# Redesigning a nanobody against a Bacillales esterase

The nanobody covered a patch of strands and loops on an esterase from Bacillales, where exposed hydrophobic side chains lay among charged ones. All structures and binding outcomes here came from computational prediction, and none was measured.

Target sequence: MEIAETTIEVRYAETDQMGVVYHNNYLVWMEIGRTRLIEKLGFRYFDMEEAGYLSPVLDVHIHYGKPLRYGQKAVVKTWIKGYDGLRVTYGYEICYEDTNEVAITGETQHVCVTKEDFRPVSLRRTFPNWHEAYLKALE

Starting binder: QVQLVESGGGLVQAGGSLRLSCAASGFKRFSNLTAWYRQAPGKEREWVAAILILEPRTKYADSVKGRFTISRDNAKNTVYLQMNSLKPEDTAVYYCYVFRDDDYWGQGTQVTVSA

Modelled complex:
């Protein structure tokens, strides 16, 4: 199973008045982790978009277990949790860097669509190398 | 069971306007990926407009650009197609489409534009 790890230094601008990371910023960190995983597999969203496709999110689930605060570092761990040739599900853990304790968990589901009309397309037919990499990453 | 219900179709004179609505039963909320399609008699179903609600982004077929607007009412969790400057060639059955765990299609609403 392929797992991408990305270290994030918590920025003051990402926190609220209590010094706790504002919850919407965890979505941004998950996106960063997802991008790193895709790059680790040998691909870039940029290339999909130049070919005339997008990969929009269909659904998002986040469990806010423990807060992260300014002055801490986080590790975003990202992997392929599920893939059926059409829909890909990413799994996420956001951990404190120093203790490796899990603070937030998440899951997102995505689909490849055409830019022109947002029609869902199979990765198997459209990006066969991407398809094979996702199948291998599930193992 | 999930169902999509279109409404707002009808008969209108050329140059007129209609607003189509798409409501989902059995969903708690609308999916990010939503579209409108249409099918005229004797023709294949054709795409009209699509919306990615969360980004947000919209796209339109060339034949309707500048005349039609796809939108969502955040408070009502309903997707709309505002159709202005209607032409006889816009006459068709209009279908709402939602992509989620499966492909969901409405049963359609008739739009008829008289000359």
């Amino acid at each position: 199973m392929e797992i991408a790890e990305t270290t994030i230094e918590v920025r003051y601008a990402e926190t609220d008045q209590m010094g706790v990371v504002y919850h919407n910023n965890y979505l941004v960190w998950m996106e960063i982790g997802r991008t790193r995983l895709i790059e680790k597999l040998g691909f870039r969203y940029f290339d999909m978009e130049e070919a005339g496709y997008l990969s929009p999110v269909l659904d998002v689930h986040i469990h806010y277990g423990k807060p992260l605060r300014y002055g801490q570092k986080a590790v975003v761990k990202t992997w392929i949790k599920g893939y059926d040739g059409l829909r890909v599900t990413y799994g996420y853990e956001i951990c404190y860097e120093d203790t490796n304790e899990v603070a937030i968990t998440g899951e997102t589901q995505h689909v490849c669509v055409t830019k022109e009309d947002f029609r869902p397309v199979s990765l198997r037919r459209t990006f066969p190398n991407w398809h094979e990499a996702y199948l291998k990453a599930l193992e | 069971q999930v169902q999509l219900v279109e409404s707002g179709g009808g008969l209108v004179q050329a140059g007129g306007s209609l607003r189509l609505s798409c409501a989902a039963s059995g969903f708690k909320r609308f999916s990010n990926l939503t579209a409108w399609y249409r099918q005229a008699p004797g023709k294949e179903r054709e795409w009209v407009a699509a919306i990615l609600i969360l980004e947000p982004r919209t796209k339109y077929a060339d034949s309707v650009k500048g005349r039609f607007t796809i939108s969502r009412d955040n408070a009502k969790n309903t997707v709309y197609l505002q159709m202005n400057s209607l032409k006889p060639e816009d006459t068709a059955v209009y279908y709402c489409y939602v992509f989620r765990d499966d492909d969901y299609w409405g049963q359609g609403t008739q739009v008829t534009v008289s000359a």

Numbering is sequential along each chain and follows no antibody scheme. Each mutant carried changes to the binder and was compared with the parent sequence, the best design up to that point.

## 1. R29K, L33I, L52K

In CDR1, R29 formed a salt bridge with target D59, and L33 lay against target F118 and P120. In CDR2, L52 touched target P56 and F118. The mutant was predicted to stick far worse than the parent sequence and was dropped. No reliable complex emerged, possibly because K52 brought a charge onto a hydrophobic surface.

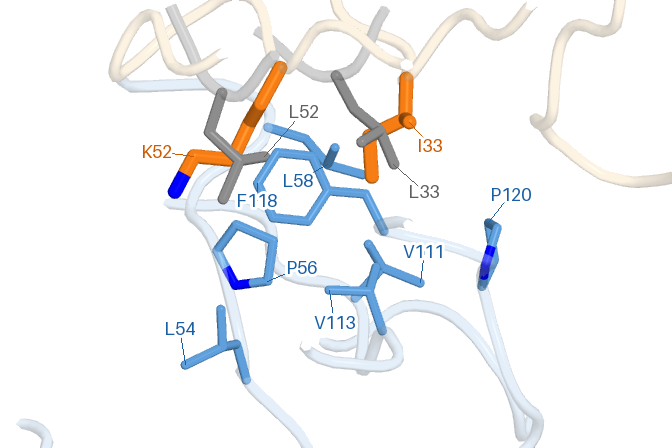
L33I and L52K near target P56, F118 and P120, with old side chains gray, new ones orange and target residues blue. Throughout, dashed lines are the polar contacts of just the one model drawn; a bond that most other predictions lack is treated as absent in the text.

## 2. L33F, L52K, D101T

Both leucines rested on target F118, while D101 in CDR3 made a backbone hydrogen bond to target R87. These changes seemed to hurt predicted binding badly and were discarded. The binder could not be placed with confidence; bulk at 33 or charge at 52 may have disturbed the fit.

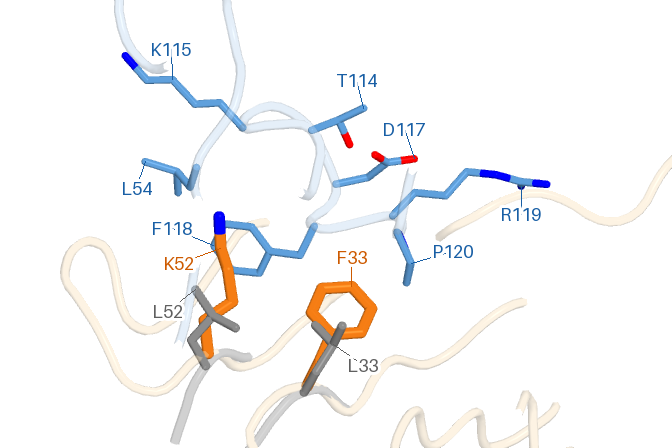
L33F and L52K, overlaid on the parent pose near target F118 and P120.

## 3. L33I, T34G

L33 contacted target F118 and P120, and its CDR1 neighbour T34 had no lasting partner. In silico, the pair raised affinity and was kept. I33 only grazed target P56, L58, V111, V113 and F118, and binder F99 lost its packing against target R87, so the contacts did not explain the gain. L33I alone now looked an unlikely cause of the first mutant's decline.

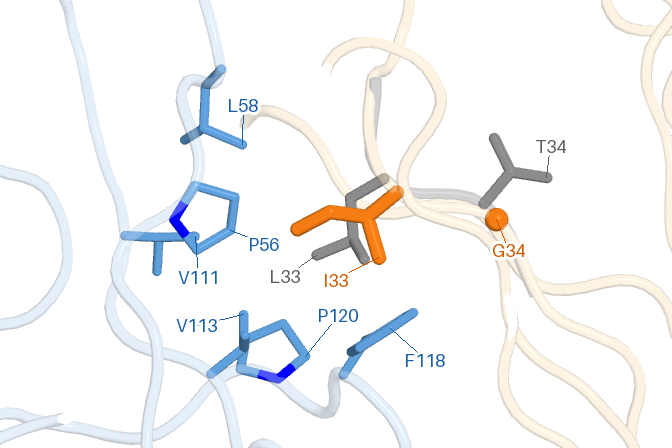
L33I and T34G near target L58, F118 and P120.

## 4. R29E, F30P, N32Y, R100S

R29 engaged target D59 and H61, and N32 hydrogen-bonded to the backbone of target V57. F30 brushed target L58, while R100 in CDR3 brushed L58 and R87. With these changes, the modelled hold tightened, and all were carried forward.

E29 formed a salt bridge with target R87, S100 replaced binder D101 as its backbone hydrogen-bond partner, and Y32 covered target L58. P30 had no steady contact. Binder I33 gained target P120 and binder Y37 bonded to target D117, although F99 left target L58. Removing two arginines and adding an acid plausibly suited the positive R87.

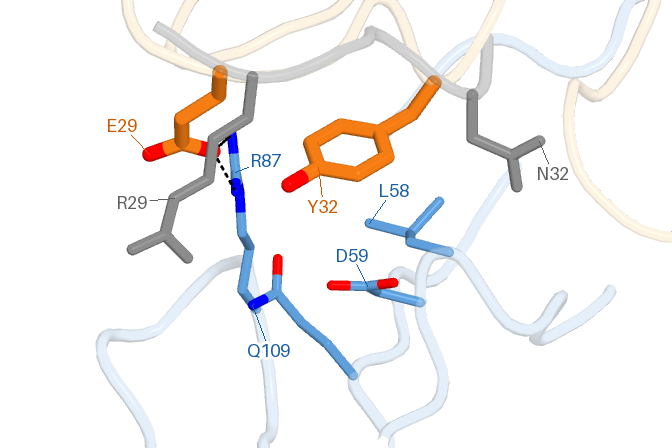
N32Y and R29E near target L58, D59 and R87, with the old binder overlaid on the new pose.

## 5. A50P, I51L, D102A

A50 in CDR2 sat against target F118; I51 and the CDR3 residue D102 had no regular partners. The changes made computed binding far worse and were dropped. There was no dependable pose, but proline may have distorted the backbone facing F118.

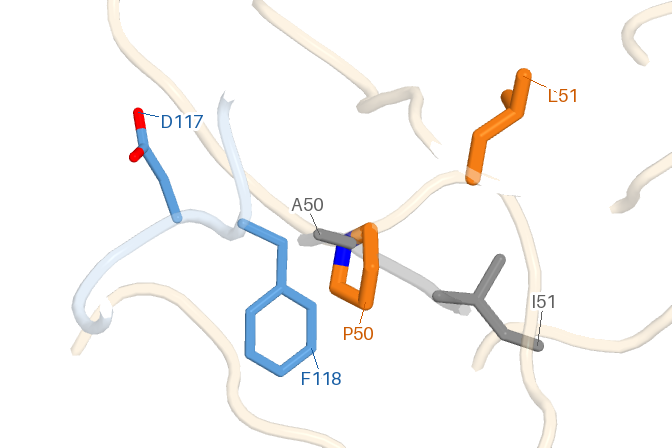
A50P and I51L, overlaid on the parent pose beside target D117 and F118.

## 6. I33P, L52F, R57K

I33 touched target P120, L52 touched target P56 and F118, and R57 in CDR2 also leaned on F118. The mutant was expected to stick much less well, so the parent sequence stayed. Its placement was uncertain. Proline removes a backbone hydrogen-bond donor and phenylalanine needs more room, and either could have upset the packing.

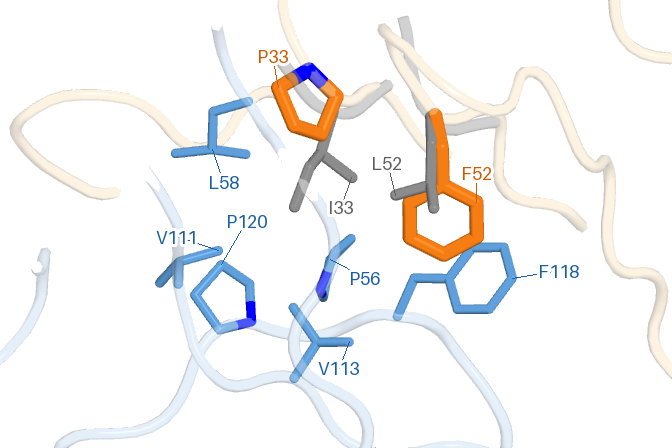
L52F and I33P, overlaid on the parent pose near target P56, F118 and P120.

## 7. L54N, S100N

Binder L54 in CDR2 lay on target V57 and L58, and the S100 backbone bonded to target R87. The pair seemed to hurt predicted binding and was not kept. N100 preserved the backbone bond, whereas N54 lost steady contact. The likelier cause was therefore the loss of leucine's hydrophobic packing.

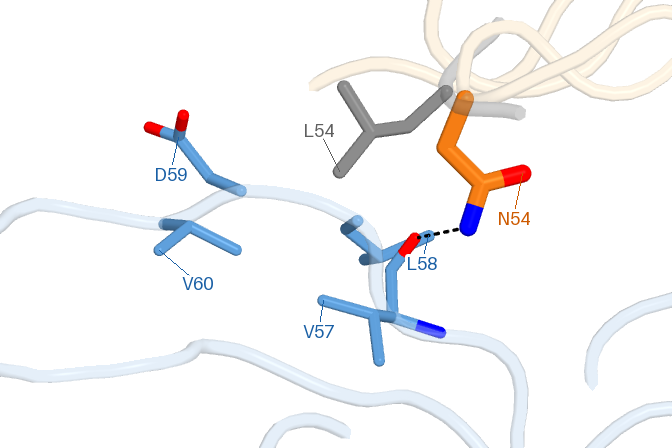
L54N beside target V57, L58 and D59.

## 8. Y32L, A50I, L52S, R57K

Y32 covered target L58, while A50, L52 and R57 clustered around target F118, with L52 also reaching P56. In silico, affinity fell sharply, and the mutant was discarded. No trustworthy pose was found. Enlarging position 50 while shrinking 52 may have spoiled the fit around F118.

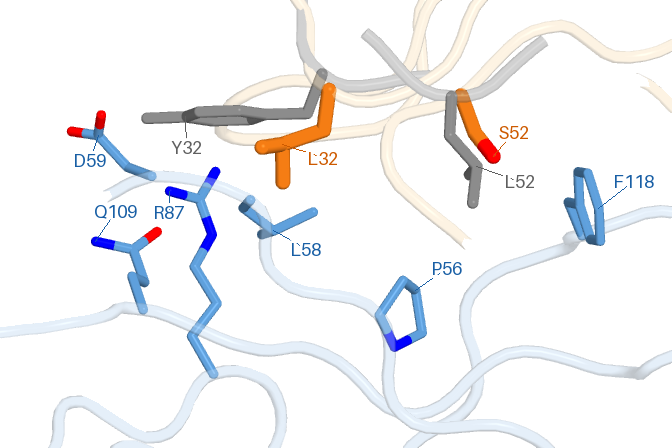
Y32L and L52S, overlaid on the parent pose near target P56, L58 and F118.

## 9. R57A, T58Y, D103E

In CDR2, R57 leaned on target F118 and T58 skimmed it; D103 in CDR3 had no stable contact. The predicted hold tightened, and this became the parent sequence. A57 still met F118, and Y58 still only skimmed it. E103 formed a salt bridge with target R119, suggesting that glutamate's extra reach contributed.

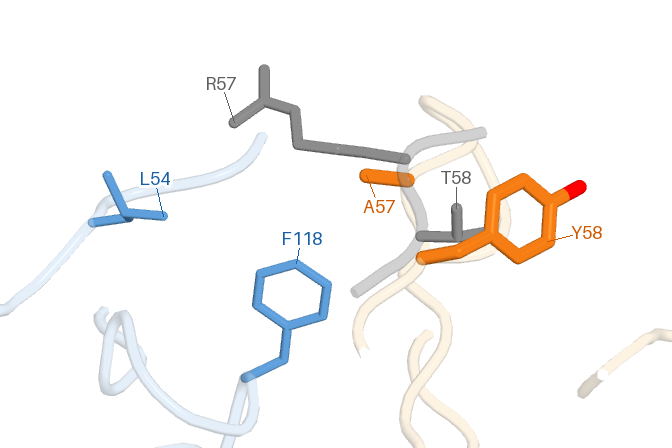
R57A and T58Y near target L54 and F118.

## 10. S31L, Y32K, D102R

Y32 rested on target L58, while S31 in CDR1 and D102 lacked steady partners. The changes improved computed binding and were retained. K32 kept the L58 contact and hydrogen-bonded to target Q109, despite lying near the positive target R87. L31 and R102 made no lasting contacts. Binder I33 and F99 both settled onto L58, which may have outweighed the repulsion.

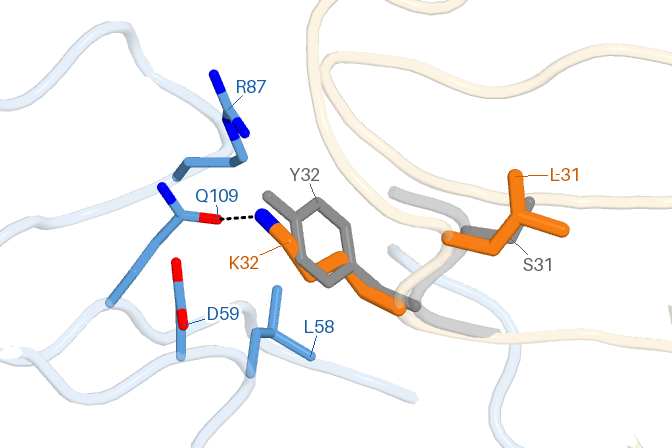
Y32K and S31L near target L58, R87 and Q109.

## 11. K32L, E55L, P56N, A57R

K32 engaged target L58 and Q109. In CDR2, E55 grazed target P56 and V57, binder P56 had no steady partner, and A57 touched target F118. The mutant was predicted to stick far worse and was dropped.

L32 kept target L58 but lost the hydrogen bond, L55 met target V57, and neither N56 nor R57 held a contact. Binder L54 and F99 both came off L58, and L54 also left V57. Those losses probably outweighed new contacts made by binder L52, K59 and E103.

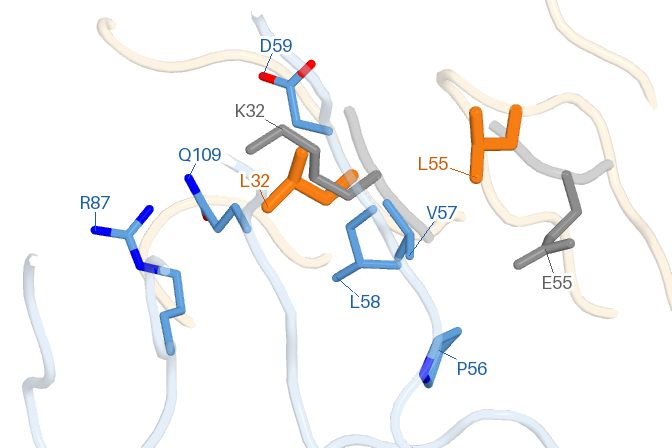
K32L and E55L near target V57, L58 and Q109.

## 12. L54A, E55D, K59Q, F99V

Binder L54 covered target V57 to D59, E55 brushed target P56 and V57, and K59 in CDR2 lay on target K115 and F118. F99 in CDR3 spanned target L58, L86, R87, V111 and P120. The modelled hold loosened greatly, and the parent sequence stayed.

V99 reached only P120, A54 made glancing contact, and D55 made no steady one. Binder Y37 and E103 lost their polar links. Q59 bonded to the backbone of target K115 and K32 paired with target D59, but these apparently could not replace the two large hydrophobic side chains.

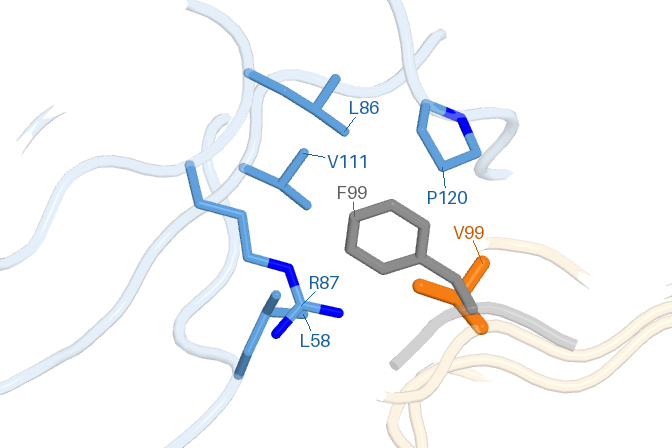
F99V among target L58, L86, R87, V111 and P120.

## 13. K32I, L52V, Y97P, E103L

K32 contacted target L58 and Q109, and L52 contacted target P56 and F118. In CDR3, Y97 rested on target R119 and P120, and E103 paired with R119. The changes made predicted binding far worse and were discarded. Without a credible pose the cause remained open; lost polar bonds and strain from proline were both candidates.

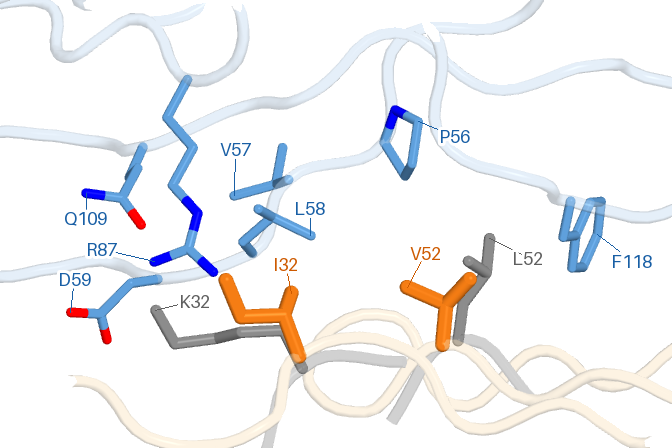
K32I and L52V near target P56, L58, Q109 and F118.

## 14. Y97K, S100T

Y97 lay against target R119 and P120, and S100 made its backbone bond to target R87. In silico, affinity rose, and both changes were kept. T100 preserved the bond, while K97 touched R119 and P120 only lightly. Binder K32 exchanged target Q109 for a salt bridge with target D59 and no longer crowded R87. That better charge pairing may explain the gain, although binder Y37 lost its bond to target D117.

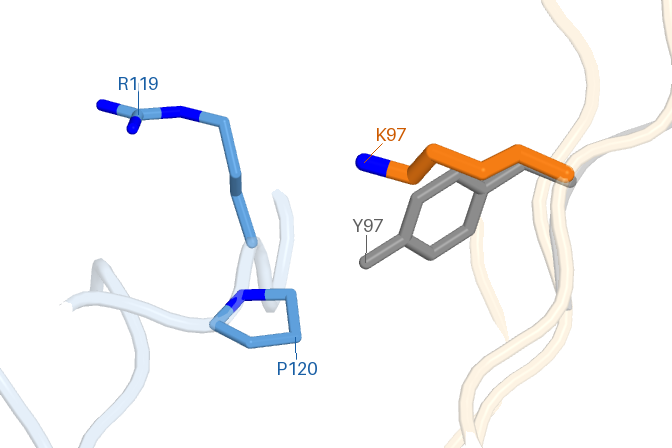
Y97K beside target R119 and P120.

## 15. E29L, L52I, K97R, F99M

E29 paired with target R87, L52 touched target P56 and F118, and K97 skimmed target R119 and P120. F99 spanned target L58, L86, R87, V111 and P120. The modelled hold loosened greatly, and the mutant was dropped.

L29 lost the salt bridge, and binder T100 lost its bond to R87. R97 pressed against the like-charged R119, and M99 missed L58, while I52 kept both partners. Poorer charge matching probably contributed, though no change was tested alone.

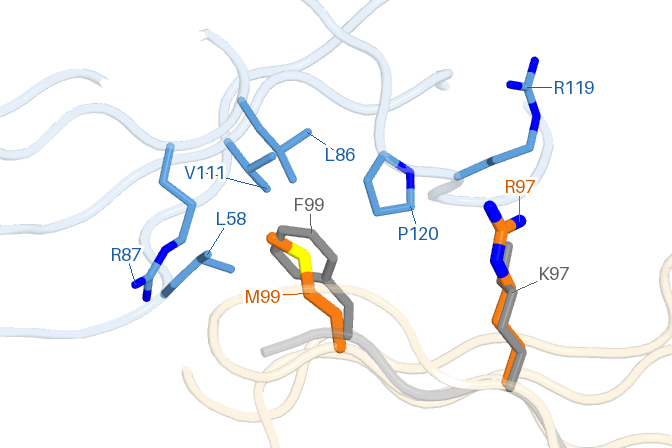
F99M and K97R near target L58, R87, R119 and P120.

## The final design and what the target wants

Mutant 14 was the best design, with a confidently modelled interface and far better predicted binding than the start. It carried R29E, F30P, S31L, N32K, L33I, T34G, R57A, T58Y, Y97K, R100T, D102R and D103E.

Final binder: QVQLVESGGGLVQAGGSLRLSCAASGFKEPLKIGAWYRQAPGKEREWVAAILILEPAYKYADSVKGRFTISRDNAKNTVYLQMNSLKPEDTAVYYCKVFTDREYWGQGTQVTVSA

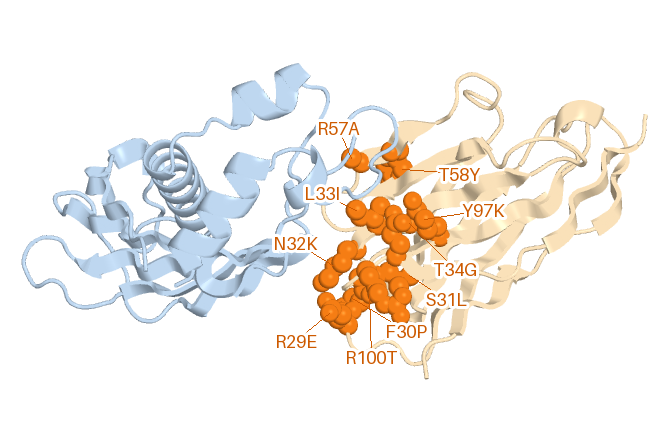
The final complex, with the target pale blue, the binder pale orange and side chains that differ from the start as orange spheres.

The predictions favored a hydrophobic centre. Binder F99 supplied a large ring across target L58, L86, V111 and P120, supported by aliphatic I33 and L54. Binder A50, L52, A57 and K59 surrounded target F118, with small side chains at 50 and 57 and leucine at 52. Every mutant that altered 50, 52, 54 or 99 fared worse, though always with other changes present.

At the rim, the predictions favored complementary charges: an acid at binder 29 for target R87, and lysine at 32 for target D59. Glutamate at 103 could reach target R119, although it finally rested on P120. Position 100 bonded to R87 through its backbone, with serine or threonine in the retained designs. The results argued against shrinking 54 or 99, placing charge at 52, pressing arginine against target R119, and introducing proline at 33, 50 or 97.